Researcher: The target is a PilZ domain-containing protein from Gammaproteobacteria.

Target sequence: MSITHAPYVRCFWTGSLYLTNGVVMPIHCTHISTKKIEIEAPEGLQGSKMVKLELKAIHEGNIATIKILCDPQVDIFNENNKHYIKLSFHTIADKDVDFIKAFADAHS

Starting minibinder: QLSPQDINAISIIEWLFEVMMKDPDNAETQKKALSALKLFIEEVLPHRRMRRYYRRRYRRYYRRYRRRFRNQ

Folding the sequences together gives this model.
Amino acid sequence: MSITHAPYVRCFWTGSLYLTNGVVMPIHCTHISTKKIEIEAPEGLQGSKMVKLELKAIHEGNIATIKILCDPQVDIFNENNKHYIKLSFHTIADKDVDFIKAFADAHS
Amino acid sequence: QLSPQDINAISIIEWLFEVMMKDPDNAETQKKALSALKLFIEEVLPHRRMRRYYRRRYRRYYRRYRRRFRNQ
Repeated sequence: MSITHAPYVRCFWTGSLYLTNGVVMPIHCTHISTKKIEIEAPEGLQGSKMVKLELKAIHEGNIATIKILCDPQVDIFNENNKHYIKLSFHTIADKDVDFIKAFADAHS
Repeated sequence: QLSPQDINAISIIEWLFEVMMKDPDNAETQKKALSALKLFIEEVLPHRRMRRYYRRRYRRYYRRYRRRFRNQ
């Protein structure tokens, strides 16, 4: 258990969301921390219990593909035909947490 | 032969095994990955032959996890 809170920062990375029914959709990140992410998506989660997120992460001239298995927290449909979705991280490689932490620290 | 649902599930399963291989000493990561693997193999992947294949592979990783972290 961490004693300190991970920073939650604005993020404009893009990516793909993989649903359990086989749907793959483009998304973009609005906020991220080492524990959770907020994204915009063209469709909802359609009952998926877990979803895979693949991000094109960019920080200080470095590009990384970050893959995360996530638990859905919130799925809200808005008037602009977009879904605002909040996901908590279930499984993520340590190196990718480190990348996100470096990014979040620099933008907090 | 493989539906989009099969393809997505297999991709996730293969990636979870990769995570386990690349982070072998992190007991929490191993435990979480095994839990997710069981879910995707037993409840998400429709293809029966592929499910049987991944179930066998899962059992090998589960036994390795049990032996490695028996005293933790």

All structures and binding outcomes here are computed from models of the complex, not measured.

What does L16N do? The binder's Leu16, in helix 1, rests against target Leu69 and Thr91.

Modeller: It is predicted to impair binding severely. No reliable bound arrangement emerges, possibly because the polar asparagine cannot replace leucine's nonpolar contact.

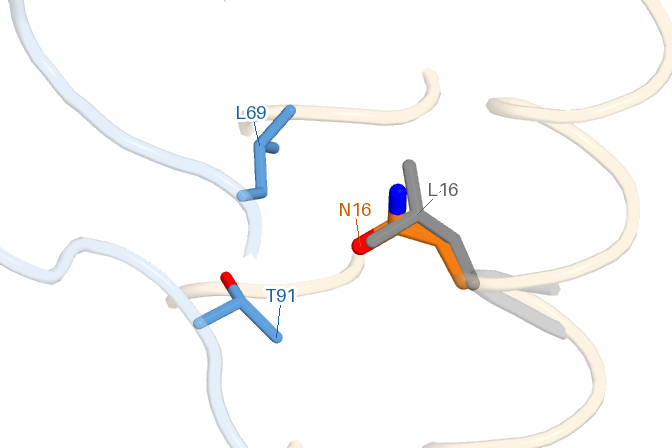
L16N overlaid on the earlier pose near target Leu69 and Thr91, with the old side chain gray, the new one orange and target residues blue. The close-ups each come from a single predicted structure, whose polar contacts are dashed; a bond that most other predictions lack is treated as absent in the text.

Researcher: And L16Y, replacing the same leucine?

Modeller: This too is predicted to diminish binding greatly. The binder's placement is uncertain, and the ring may be too large for leucine's space.

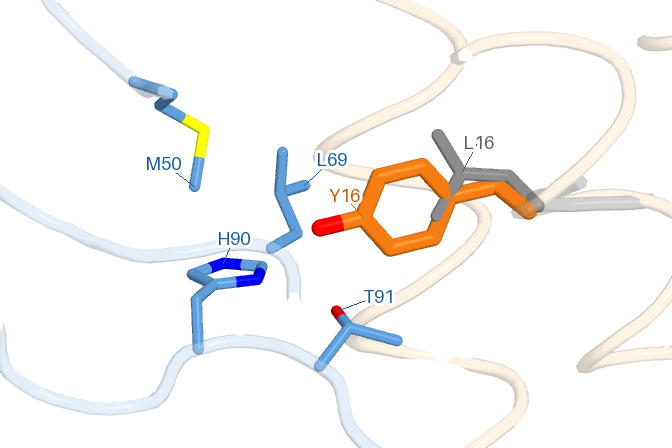
L16Y overlaid on the earlier pose, with target Met50, Leu69, His90 and Thr91.

Researcher: In binder helix 2, Leu39 contacts target Met50. How does L39Y fare?

Modeller: It is predicted to improve binding and becomes the best design so far. Tyrosine still meets Met50, while binder Ser11 loses its hydrogen bond to target Lys52. These contacts do not explain the gain.

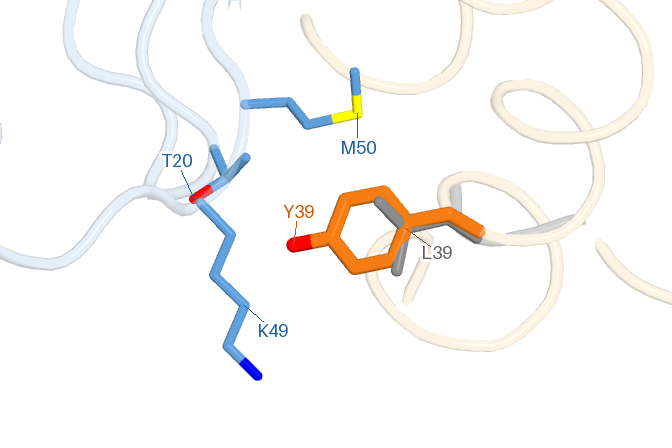
L39Y beside target Thr20, Lys49 and Met50.

Researcher: The binder's loop residue Asp23 lies near target Asp94, another negative charge. What about D23R?

Modeller: That candidate is predicted to impair binding, so Asp23 stays. Arginine does form a salt bridge with target Asp94, so this charge pairing fails to account for the outcome.

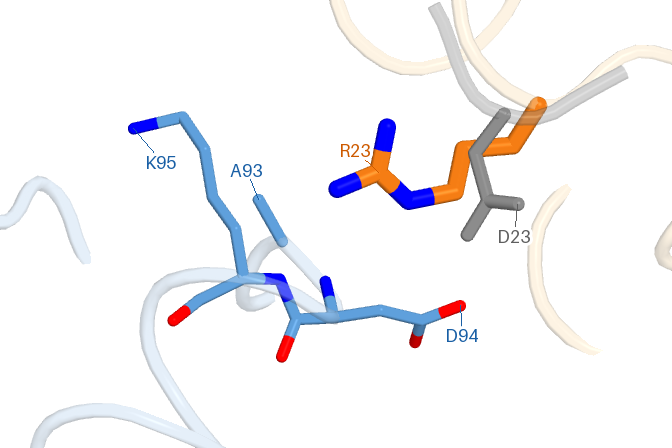
D23R near target Ala93, Asp94 and Lys95.

Researcher: P4S changes a helix 1 proline that sits against target Gly22. What follows?

Modeller: Predicted binding is essentially unchanged, and proline is kept. Serine only grazes target Asn21 and Gly22, suggesting that the proline's contact contributes little.

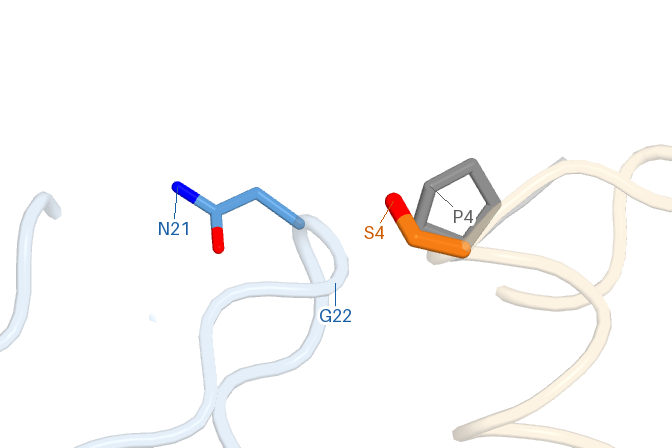
P4S beside target Asn21 and Gly22.

Researcher: Binder Ala36, in helix 2, just brushes target Leu69 and His90. What happens with A36F?

Modeller: It is predicted to diminish binding sharply. The complex has no dependable arrangement, perhaps because a gap that fits a methyl group cannot take a phenyl ring.

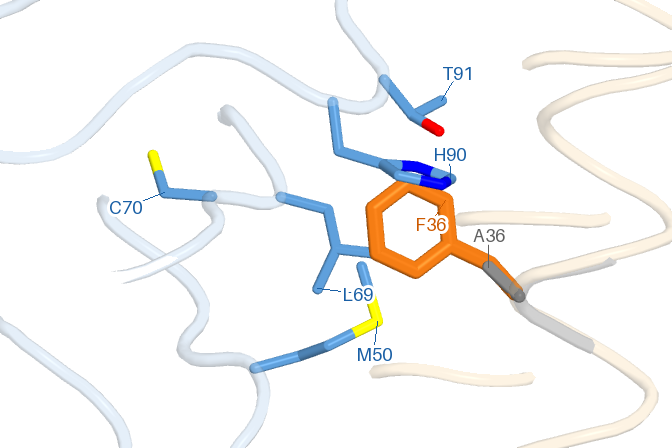
A36F overlaid on the earlier pose, among target Met50, Leu69, Cys70, His90 and Thr91.

Researcher: On the same helix, Phe40 lies against target Met50 and Leu69. What does F40W do?

Modeller: The substitution is predicted to impair binding heavily. Tryptophan keeps both partners and reaches target Thr20. Binder Gln5 gains a hydrogen bond to that threonine's backbone, while binder Pro4 leaves target Gly22. The larger ring may shift how the binder sits.

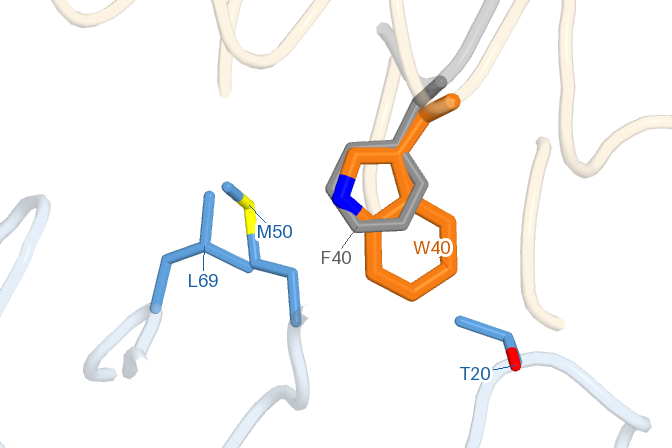
F40W with target Thr20, Met50 and Leu69.

Researcher: Binder Ser11, in helix 1, now hardly reaches target Lys52. How about S11I?

Modeller: It is predicted to boost binding and joins L39Y in the best design so far. Isoleucine settles against target Tyr18, as binder Asn8 now does too. A branched hydrocarbon probably covers that aromatic surface better than a small hydroxyl-bearing side chain.

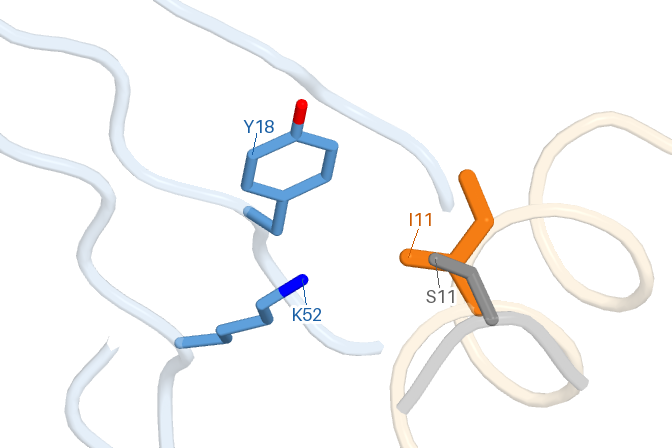
S11I near target Tyr18 and Lys52.

Researcher: Asn8, also in helix 1, touches target Tyr18 and Gly22 and hydrogen-bonds to the target backbone at Leu19, Gly22 and Val23. What comes of N8W?

Modeller: This candidate is predicted to diminish binding drastically, and its position on the target is unresolved. Asparagine's compact amide both donates and accepts hydrogen bonds, a role the bulky indole probably cannot fill.

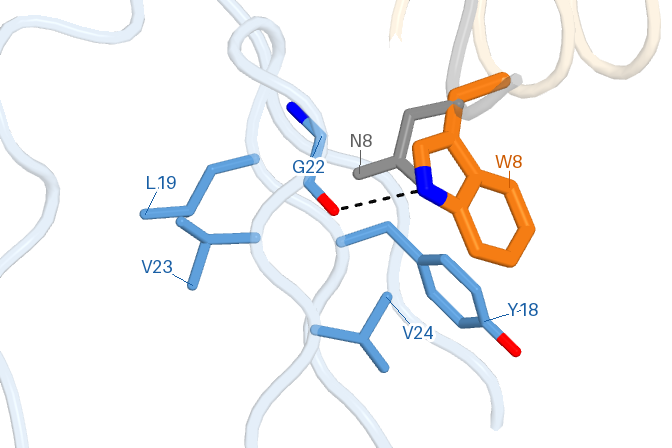
N8W with target Tyr18, Leu19, Gly22, Val23 and Val24.

Researcher: Binder Tyr39 now leans on target Lys49 and Met50. What does Y39F change?

Modeller: Binding is predicted to stay about level, so tyrosine remains. Phenylalanine holds both contacts, which suggests the hydroxyl is dispensable.

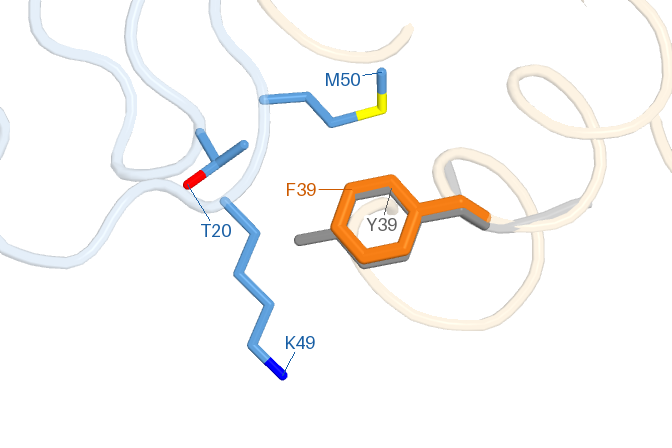
Y39F beside target Thr20, Lys49 and Met50.

Researcher: And Y39D, putting an acid in place of that ring?

Modeller: Again, predicted binding is about the same, and tyrosine stays. Aspartate makes no lasting target contact. Elsewhere, binder Asp23 gains contact with target Ala93 and a hydrogen bond to target Asp94's backbone, while binder Lys22 approaches the similarly charged target Lys95. The loop contacts might offset the lost ring, or position 39 may simply be tolerant.

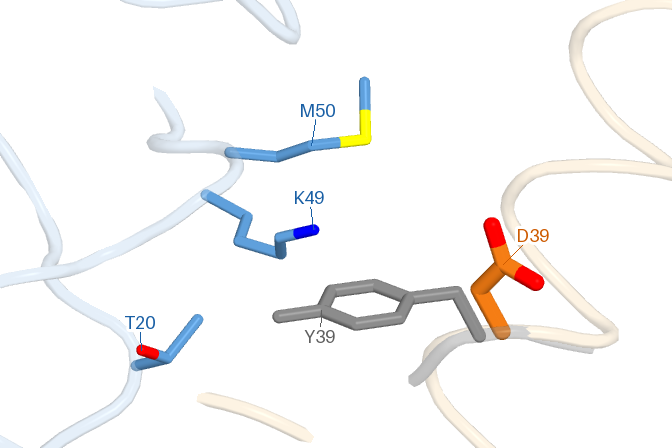
Y39D with target Thr20, Lys49 and Met50.

Researcher: With Ile11 in the binder, Phe40 still meets target Met50 and Leu69. How does F40W fare in this setting?

Modeller: Once more it is predicted to impair binding severely. Tryptophan touches target Thr20, Met50 and Leu69, but binder Asn8 loses contact with target Tyr18. Extra bulk here again seems to disturb helix 1.

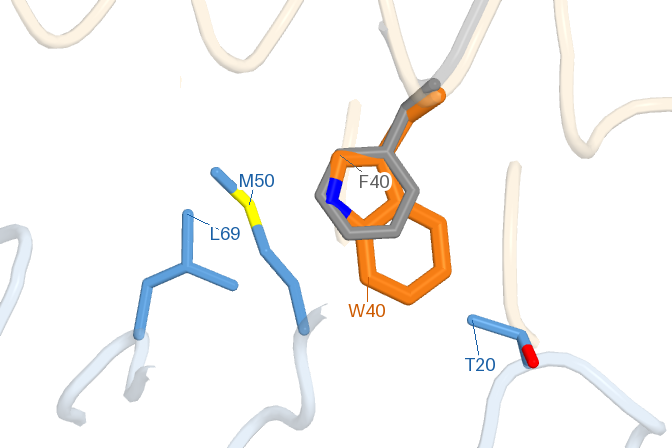
F40W among target Thr20, Met50 and Leu69.

Researcher: What about L16Q? Binder Leu16 currently rests on target Thr91.

Modeller: It is predicted to diminish binding greatly. Glutamine only skims target Leu69 and Thr91, and binder Asn8 and Trp15 lose their respective contacts with target Tyr18 and Thr91. Taken with asparagine and tyrosine, this suggests the site needs both leucine's nonpolar character and its moderate size.

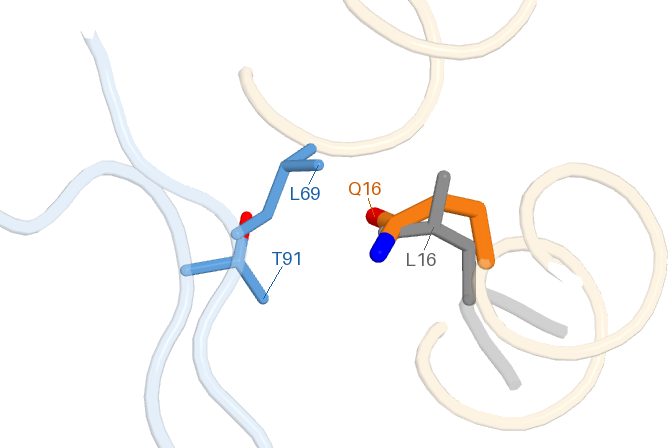
L16Q beside target Leu69 and Thr91.

Researcher: N8Y replaces the asparagine bonded to the target backbone at Leu19, Gly22 and Val23. What is the result?

Modeller: The substitution is predicted to impair binding strongly, with no trustworthy placement of the binder. Like tryptophan, tyrosine is probably too large to reproduce the amide's close hydrogen bonds.

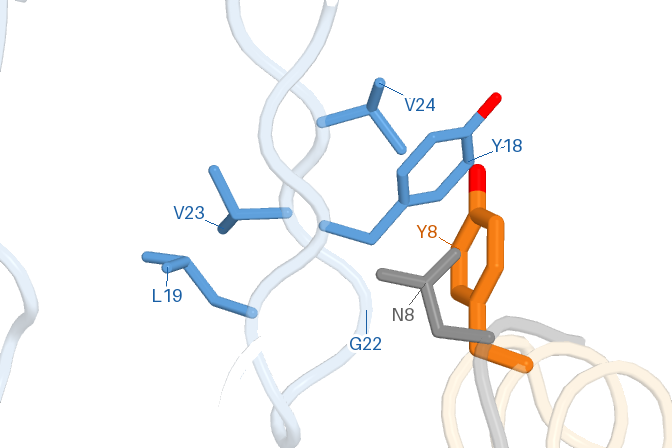
N8Y with target Tyr18, Leu19, Gly22, Val23 and Val24.

Researcher: F40Y adds a hydroxyl to the binder ring lying on target Met50 and Leu69. How does that go?

Modeller: It is predicted to diminish binding steeply. Tyrosine keeps both contacts and hydrogen-bonds to Met50's backbone, and binder Gln5 meets target Thr20. However, binder Pro4 loses target Gly22, and binder Asn8 loses its backbone bond to target Val23. As with tryptophan, accommodating a larger side chain may cost contacts elsewhere.

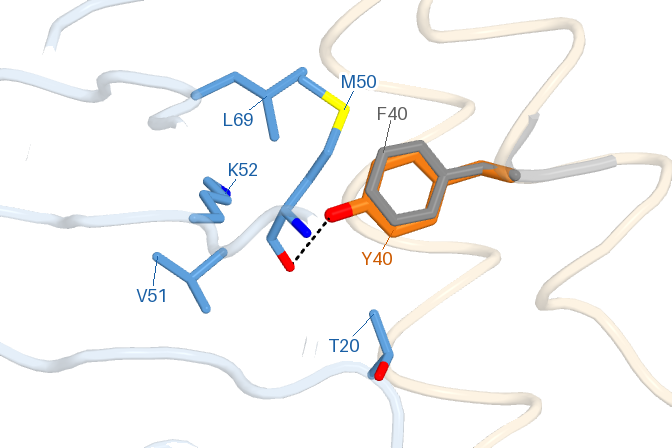
F40Y among target Thr20, Met50, Val51, Lys52 and Leu69.

Researcher: Binder Lys22, in helix 1, has no consistent partner on the target. What does K22E do?

Modeller: It is predicted to boost binding and is carried forward. Glutamate only lightly touches target Ala93 and Lys95, but binder Val19 and Asp23 now rest on Ala93, and Asp23 hydrogen-bonds to target Asp94's backbone. Reversing the charge near Lys95 plausibly lets this end of the helix sit closer.

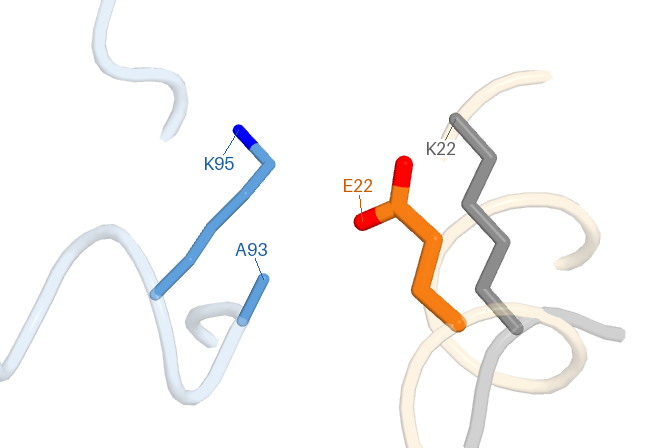
K22E near target Ala93 and Lys95.

Researcher: Which candidate is best overall?

Modeller: The one carrying S11I+K22E+L39Y, a combination predicted to improve binding greatly over the start, with a confidently modelled interface.

Its sequence: QLSPQDINAIIIIEWLFEVMMEDPDNAETQKKALSALKYFIEEVLPHRRMRRYYRRRYRRYYRRYRRRFRNQ

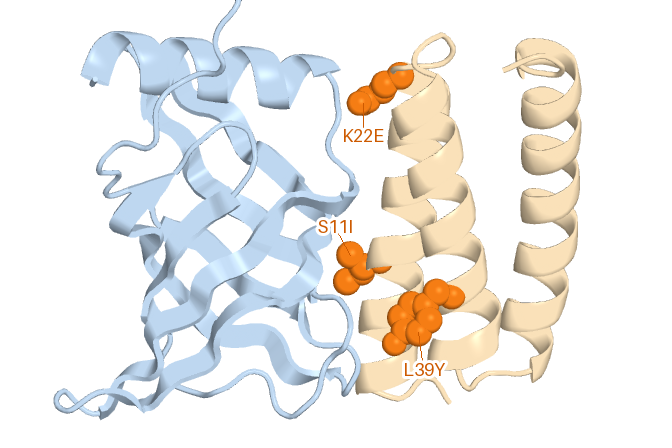
The whole final complex, with the target pale blue, the binder pale orange and the side chains changed by S11I+K22E+L39Y as orange spheres.

Researcher: What does this target want from a binder?

Modeller: The predictions favor a close fit at binder positions 8, 16 and 40, where every replacement fares much worse. That means a small amide at 8 for the target backbone at Leu19, Gly22 and Val23, leucine at 16 beside target Thr91, and phenylalanine at 40 over target Met50 and Leu69. Binder Trp15 also spans the target's strands, though no substitution tests it.

Around that core, they favor a nonpolar side chain at 11 facing target Tyr18, and an acid at 22 near target Lys95. Position 39 is looser: tyrosine outranks leucine, but phenylalanine and aspartate do about as well as tyrosine.

They argue against aromatic bulk at binder positions 8, 16 and 36, polar residues at 16, larger rings at 40 and arginine at 23. A new salt bridge or hydrogen bond is not enough to improve predicted binding, so judge each alongside the rest of the interface.